# Side chains at the interface of a minibinder and a Schlesneria HPr protein

How does a small protein cover a surface that mixes oily side chains with polar ones? On this HPr family phosphocarrier protein from Schlesneria, helices display a phenylalanine and several leucines alongside glutamine, arginine and a loop histidine. Burying the hydrocarbon is generally favorable, but polar groups covered along with it give up their water and need new partners.

The target sequence: MSEPTVHRRKVTVVNEQGLHFRPCQLIALAVQQHQSSMIITRGSTRADAKSLLELLALAAEQGTDLELEASGPDAVDVLSEVSELFSRGFQTPNQSH

The starting binder, 66 residues in three helices: SNLEIFYNPEAYFRYLLETARELIREAKRRGDPEMIEVVIKSAEKDADEEQRKVFEKMVEEVMAEQ

Predicted structure:
């Protein structure tokens, strides 16, 4: 029996507005473009990263620590992409700085 | 493959409006009024003043549904 490998990464919400609608849309879109699944956890609350409602339900404000868990054929890639969104505070190219 | 393809303001607002409608319906089904407020507060960060009025009307309509 092989077990699926789960890749984990800790991230922090650094943007002032927190995980509001647009950041959650960016996360969900990124994960939906990959073959892997992702769960984002705040403490005991878990959210399917493909579900916008579940992401919003995390109610993650600036400074909140979250754990990303990805599993699937491109799990490392999707972890990297989502981690980068968090590290940039979900800024788009036209909002640098 | 990210939200930059939706930078057309009218297209993004329609997407936001429809998505928020479905999220509020789901929050109603869960019996979670705080979730409804989270959706509204989050969407307001992406809406201008006129869009907010349209959004508020949508919220009233969804809240009146059974």
């Amino acid at each position: 029996m092989s077990e699926p490998t789960v890749h984990r990464r800790k991230v922090t919400v650094v943007n002032e507005q927190g995980l509001h609608f647009r950041p959650c849309q960016l996360i969900a879109l990124a994960v939906q473009q990959h073959q892997s699944s992702m769960i984002i956890t705040r403490g005991s609350t878990r959210a399917d990263a493909k579900s916008l409602l579940e992401l919003l339900a995390l109610a993650a404000e600036q400074g909140t620590d979250l754990e990303l868990e990805a599993s699937g054929p491109d799990a490392v890639d999707v972890l990297s992409e989502v981690s980068e969104l968090f590290s940039r505070g979900f800024q788009t190219p036209n909002q640098s700085h | 493959s990210n939200l930059e393809i939706f930078y057309n303001p009218e297209a993004y607002f329609r997407y936001l409006l429809e998505t928020a409608r479905e999220l509020i319906r789901e929050a109603k089904r869960r019996g979670d009024p705080e979730m409804i407020e989270v959706v509204i507060k989050s969407a307001e960060k992406d809406a201008d003043e006129e869009q907010r009025k349209v959004f508020e009307k949508m919220v009233e309509e969804v809240m009146a549904e059974q």

Every structure and outcome here is computed rather than measured, with each effect judged by comparing predicted interfaces. Each variant is built on the baseline, the best design so far.

## A20->V and R30->T

What happens when binder helix 2 takes two branched side chains, through A20->V and R30->T? The prediction comes out about level, and the baseline stays. V20 rests against target F21 as alanine did, while T30 gives up arginine's faint contact with target L53. Binder L23 also loses touch with F21, so the extra bulk at position 20 brings no new partner.

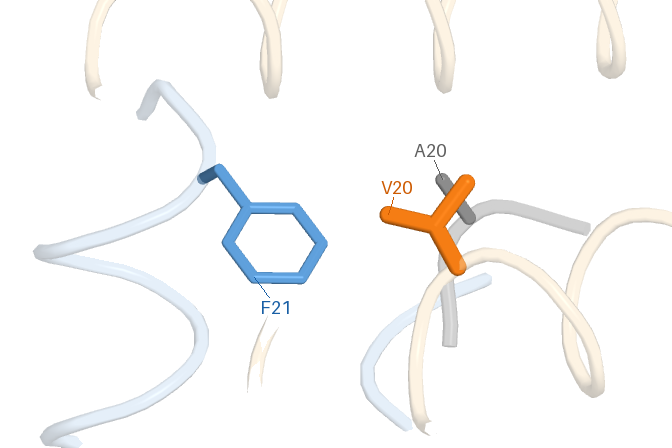
A20->V beside target F21, with the old side chain gray, the new one orange and target residues blue. These views use one predicted model apiece and draw its polar contacts as dashes; the discussion ignores those that don't recur across predictions.

## L3->I

Does rearranging the same atoms matter, as with L3->I in binder helix 1? The predicted result is essentially a tie, so leucine stays. Leucine only grazes target L26 and L29, while isoleucine settles against L26 alone, apparently too little to matter.

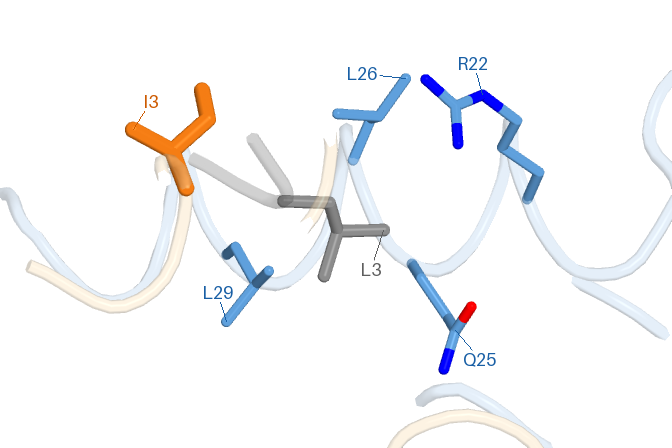
L3->I near target R22, Q25, L26 and L29.

## E4->I and A43->P

How does the binder respond to E4->I in helix 1 with A43->P in helix 3? This variant comes out behind in the prediction and is dropped. It has no reliably placed complex, whereas the baseline sets A43 against target F21 and leaves E4 without a steady partner. Proline lacks the backbone NH that a helix uses for hydrogen bonding, making it the likelier cause, though neither change is tested alone.

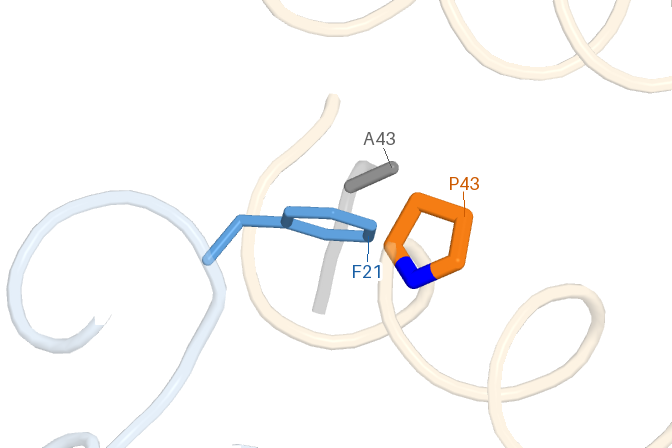
A43->P beside target F21.

## N2->P and L3->F

What do N2->P in the binder's opening loop and L3->F next door do together? They bring a large predicted gain, and both enter the baseline. Asparagine merely brushed target L29, but proline lies against L29 and Q33. Phenylalanine turns leucine's marginal contacts into packing on target L26, L29 and A30. The two rings seem to cover a mostly hydrophobic helix face, although this variant cannot divide the credit.

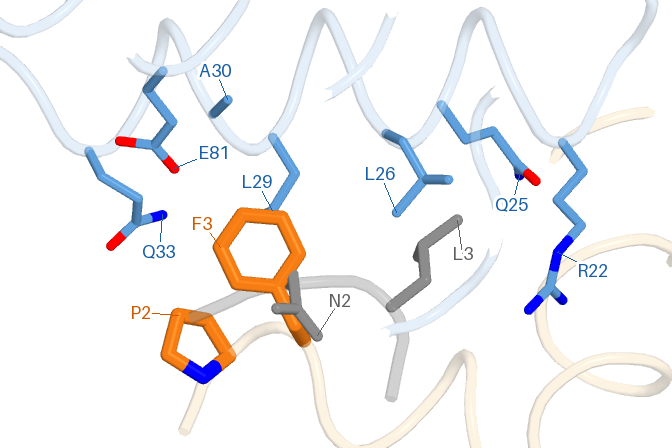
N2->P and L3->F near target L26, L29, A30 and Q33.

## F3->V

Is a small hydrophobic residue equivalent to an aromatic one, as F3->V asks of binder helix 1? The variant falls far behind in the prediction, so F3 stays. Valine keeps no steady contact where phenylalanine spanned target L26, L29 and A30. This patch seems to demand reach as well as hydrophobicity.

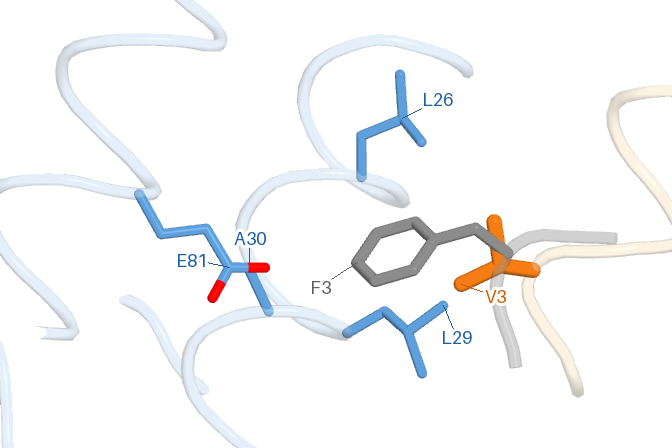
F3->V near target L26, L29 and A30.

## T19->S

What is one methyl group worth in binder helix 2, where T19->S removes it? Removing it gives a predicted gain, and serine joins the baseline. Both residues touch target F21, but serine also hydrogen bonds to target Q25. Without the branch, the hydroxyl is plausibly freer to face that amide.

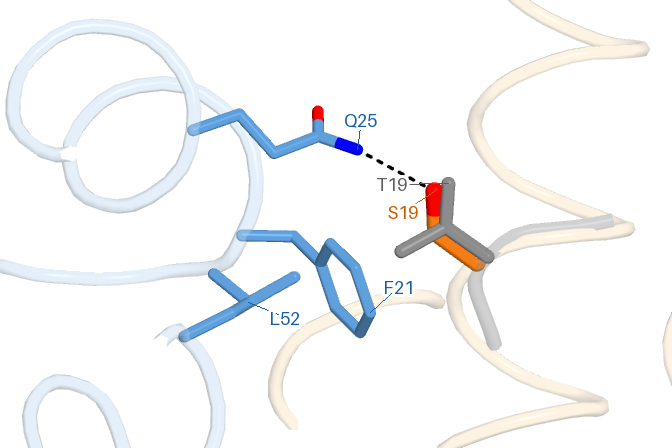
T19->S among target F21, Q25 and L52.

## P2->E and S19->T

Where do P2->E in the binder's opening loop and S19->T in helix 2 leave the design? They put it far behind in the prediction, and neither is kept. Glutamate touches target Q33 instead of proline's partner L29, and threonine keeps target F21 but loses the bond to Q25. Binder M35 also parts from target A57, and binder V39 and S42 lose contacts with F21. The previous comparison already counts against threonine, so glutamate's own share is uncertain.

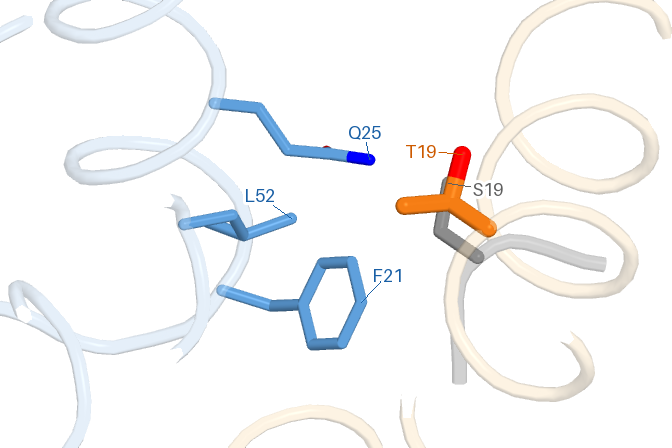
S19->T among target F21, Q25 and L52.

## Y7->N

What follows when Y7->N swaps a ring for a short amide in binder helix 1? The prediction hardly moves, and tyrosine remains. Its packing on target T92 and P93 gives way to a hydrogen bond with T92. Either kind of contact seems acceptable near this end of the target chain.

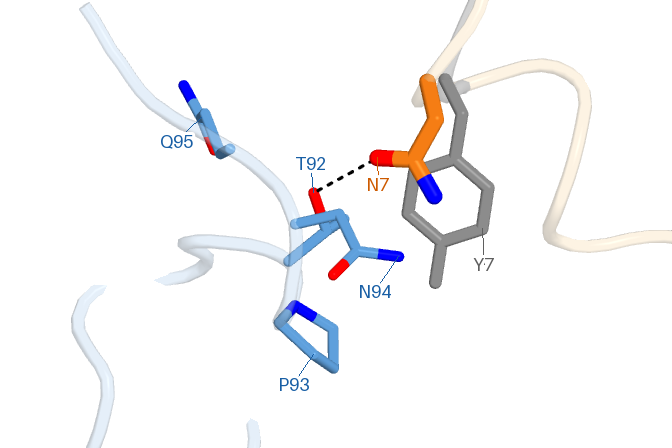
Y7->N near target T92, P93, N94 and Q95.

## S42->A

Alanine generally favors helices, so how does S42->A fare in binder helix 3? It shows a predicted loss, and serine stays. S42 sits against target H20 and hydrogen bonds to the backbone of target F21. Alanine touches F21 and L56 instead, while binder M35 loses target A57. The added hydrophobic contact apparently does not make up for leaving a backbone group without its partner.

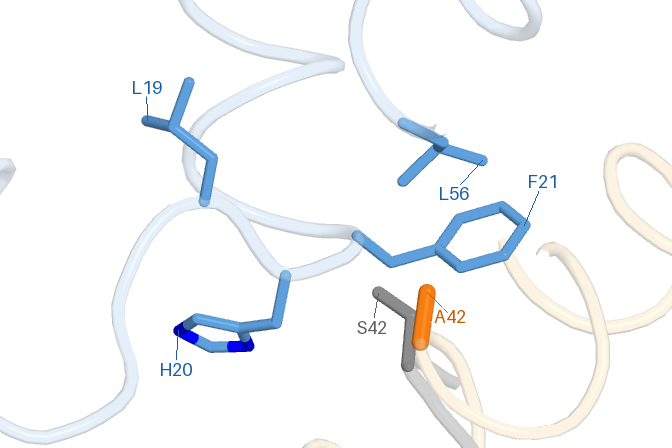
S42->A among target L19, H20, F21 and L56.

## L23->F

What does an aromatic ring do in binder helix 2, through L23->F? The result is a large predicted loss, so leucine is retained. L23 nestles among target F21, L52 and L53, but with phenylalanine the model finds no dependable way to dock the binder. The larger, flatter side chain probably does not fit that space.

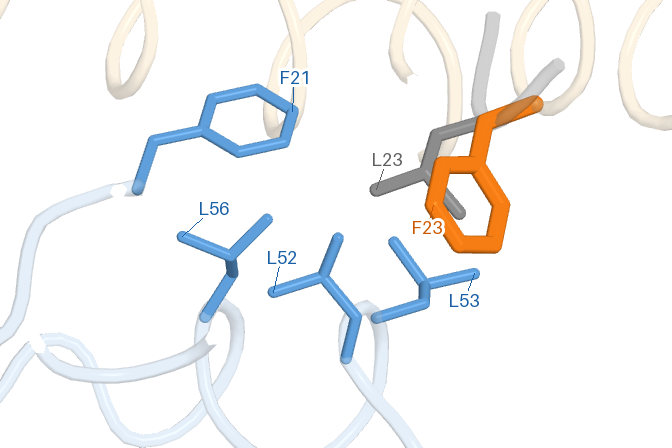
L23->F among target F21, L52, L53 and L56.

## E18->K

Does reversing a charge in binder helix 2, with E18->K, register? The variant finishes about even in the prediction and is not adopted. Neither side chain holds a contact with the target, which probably explains the indifference.

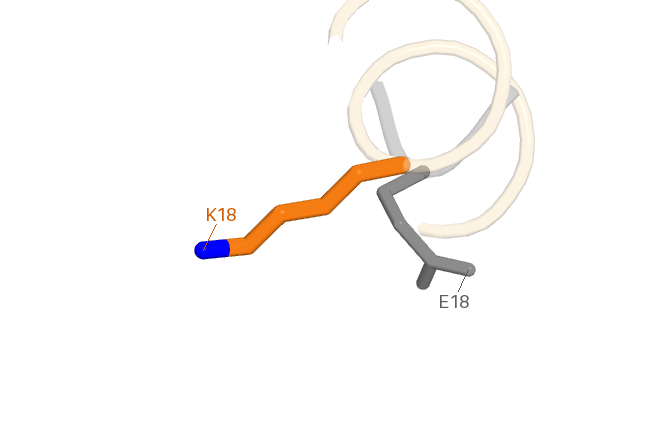
E18->K, with no target residue close enough to be drawn.

## P2->N

What does P2->N do on its own, returning the binder's opening loop to its starting residue? It lands far behind in the prediction, and proline stays. Both residues lie against target L29, so the contacts do not explain the gap. Proline may hold the chain in a useful shape or offer a better nonpolar surface. Either way, F3 alone does not sustain the earlier gain.

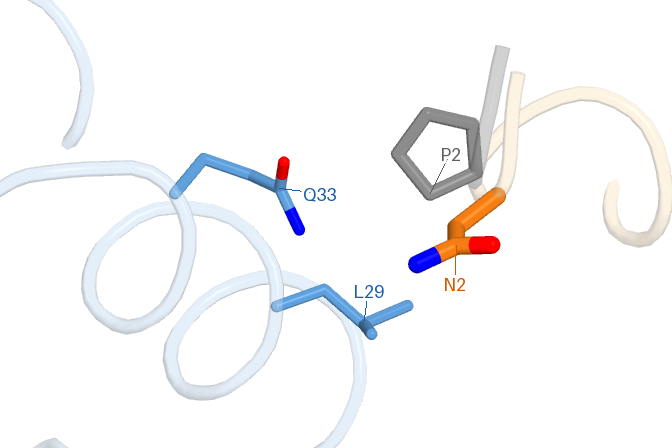
P2->N beside target L29 and Q33.

## Y12->F

How much does a hydroxyl count when Y12->F removes it from binder helix 2? The predicted loss is large, and tyrosine is kept. Phenylalanine still lies against target R22 and Q25, but the hydrogen bond to Q25 disappears, as does binder V39's contact with target F21. As at position 19, supplying Q25 with a polar partner appears to matter.

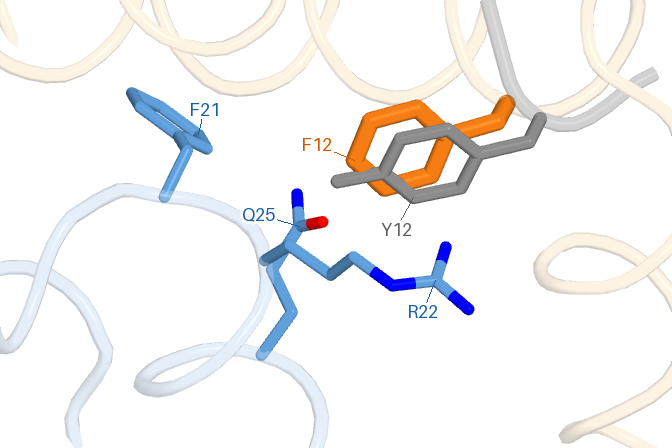
Y12->F near target F21, R22 and Q25.

## F3->L and Y7->K

What if binder helix 1 exchanges two aromatic rings for nonaromatic side chains, through F3->L and Y7->K? The pair comes out far behind in the prediction and is discarded. Leucine keeps target L29 but loses L26 and A30, while lysine leaves target T92 and P93 and only skims N94. Binder F6 also loses its backbone hydrogen bond to target R22, and binder Y12 its packing on Q25. Earlier single changes point toward position 3, but lysine may contribute.

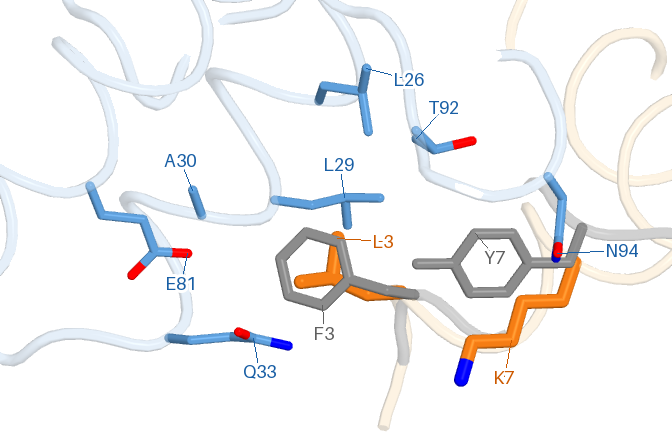
F3->L and Y7->K near target L26, L29, A30, T92 and N94.

## M35->D and D46->N

What comes of adding one charge and removing another in binder helix 3, with M35->D and D46->N? A large predicted loss follows, leaving the baseline unchanged. The variant has no trustworthy docked position. In the baseline, M35 covers target L53 and A57, a poor setting for a carboxylate, while D46 hydrogen bonds to target H20 and the backbone of R22, where a neutral amide may serve less well. Either change, or both, could be responsible.

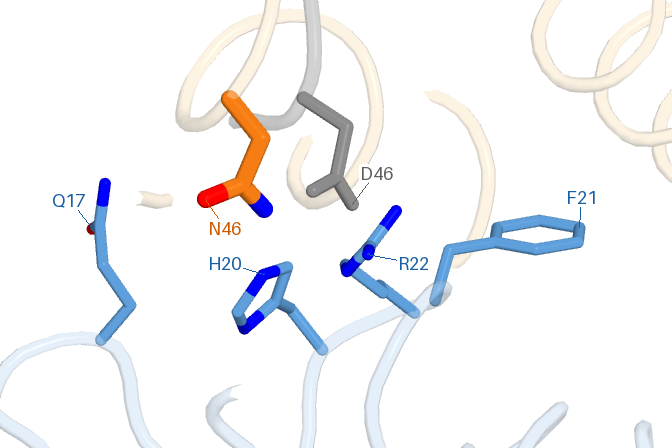
D46->N near target Q17, H20, F21 and R22, with the variant laid onto the earlier design's pose.

## L23->D

How does a short, acidic residue fare in binder helix 2, with L23->D? It trails far behind in the prediction, so leucine stays. The packing on target F21, L52 and L53 gives way to an uncertain placement of the whole binder. Those residues offer nothing to replace a carboxylate's water. Since phenylalanine also loses here, both shape and hydrophobicity appear to count.

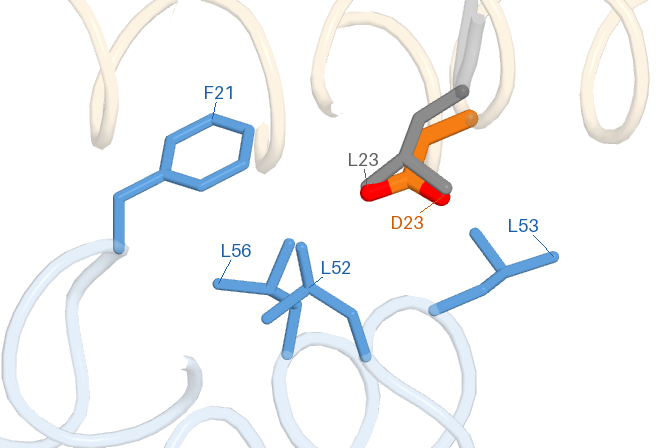
L23->D among target F21, L52, L53 and L56.

## Y7->K and L23->F

What happens when Y7->K in binder helix 1 accompanies L23->F in helix 2? Together they produce a large predicted loss, and neither is carried forward. No convincing complex emerges to compare with Y7 on target T92 and P93, or L23 on target F21, L52 and L53. L23->F does this by itself, so we learn little about lysine.

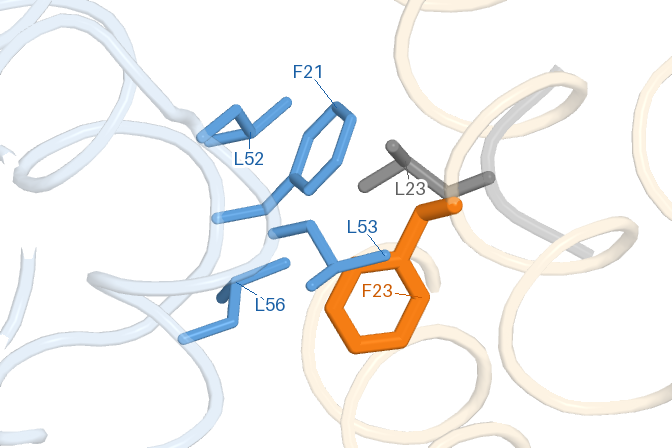
L23->F with target F21, L52, L53 and L56.

## S19->Q and A27->V

What do two larger side chains in binder helix 2, S19->Q and A27->V, bring? The variant comes out ahead in the prediction and becomes the baseline. Glutamine preserves serine's packing on target F21 and its hydrogen bond to Q25, while valine reaches target L53 where alanine had no steady contact. Binder M35 gains target L56, although binder F6, Y15 and V39 lose packing on target L29, Q25 and F21, respectively. Fuller coverage of the leucines may explain the gain, but neither change is isolated.

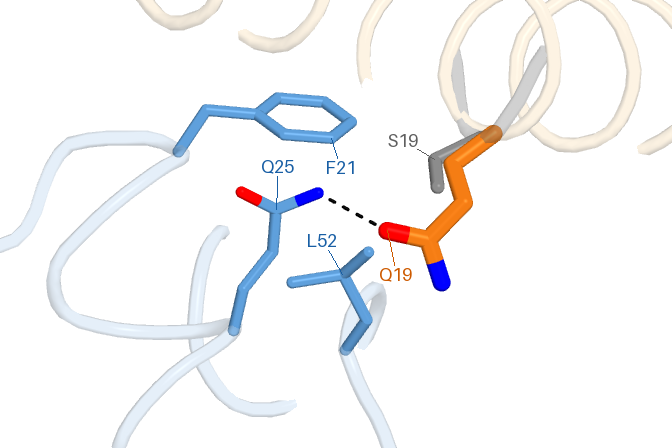
S19->Q among target F21, Q25 and L52.

## The resulting design

This last baseline is the best overall, far ahead of the start in the prediction and with a confidently modelled interface. It carries N2->P, L3->F, T19->Q (by way of serine) and A27->V.

Its sequence: SPFEIFYNPEAYFRYLLEQARELIREVKRRGDPEMIEVVIKSAEKDADEEQRKVFEKMVEEVMAEQ

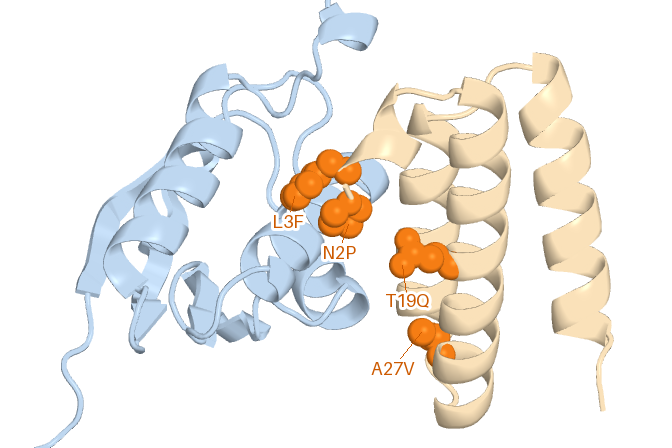
The whole final complex, with the target pale blue, the binder pale orange and side chains that differ from the start as orange spheres.

## What this target wants from a binder

The predictions favor covering two hydrophobic patches. On the one formed by target L26, L29 and A30, they prefer phenylalanine at binder position 3, with proline before it. Around target F21, L52, L53, L56 and A57, they prefer leucine at binder position 23. Binder L16, A20, V27, M35, V38 and A43 complete that cover, though their individual contributions are untested.

They also favor specific polar partners. Target Q25 takes hydrogen bonds from tyrosine at binder position 12 and from serine or glutamine at 19, and the backbone of target F21 takes one from serine at 42. In the modelled complex, binder F6, K45 and D46 add bonds to target R22, Q17 and H20. Binder position 7 tolerates asparagine, and 18 accepts either charge.

The predictions argue against shrinking binder F3, replacing P2, putting a ring or an acid at 23, and removing the hydroxyl at 12 or 42. With less certainty, because these changes come in pairs, they also discourage proline at 43, an acid at 35 and neutralizing D46.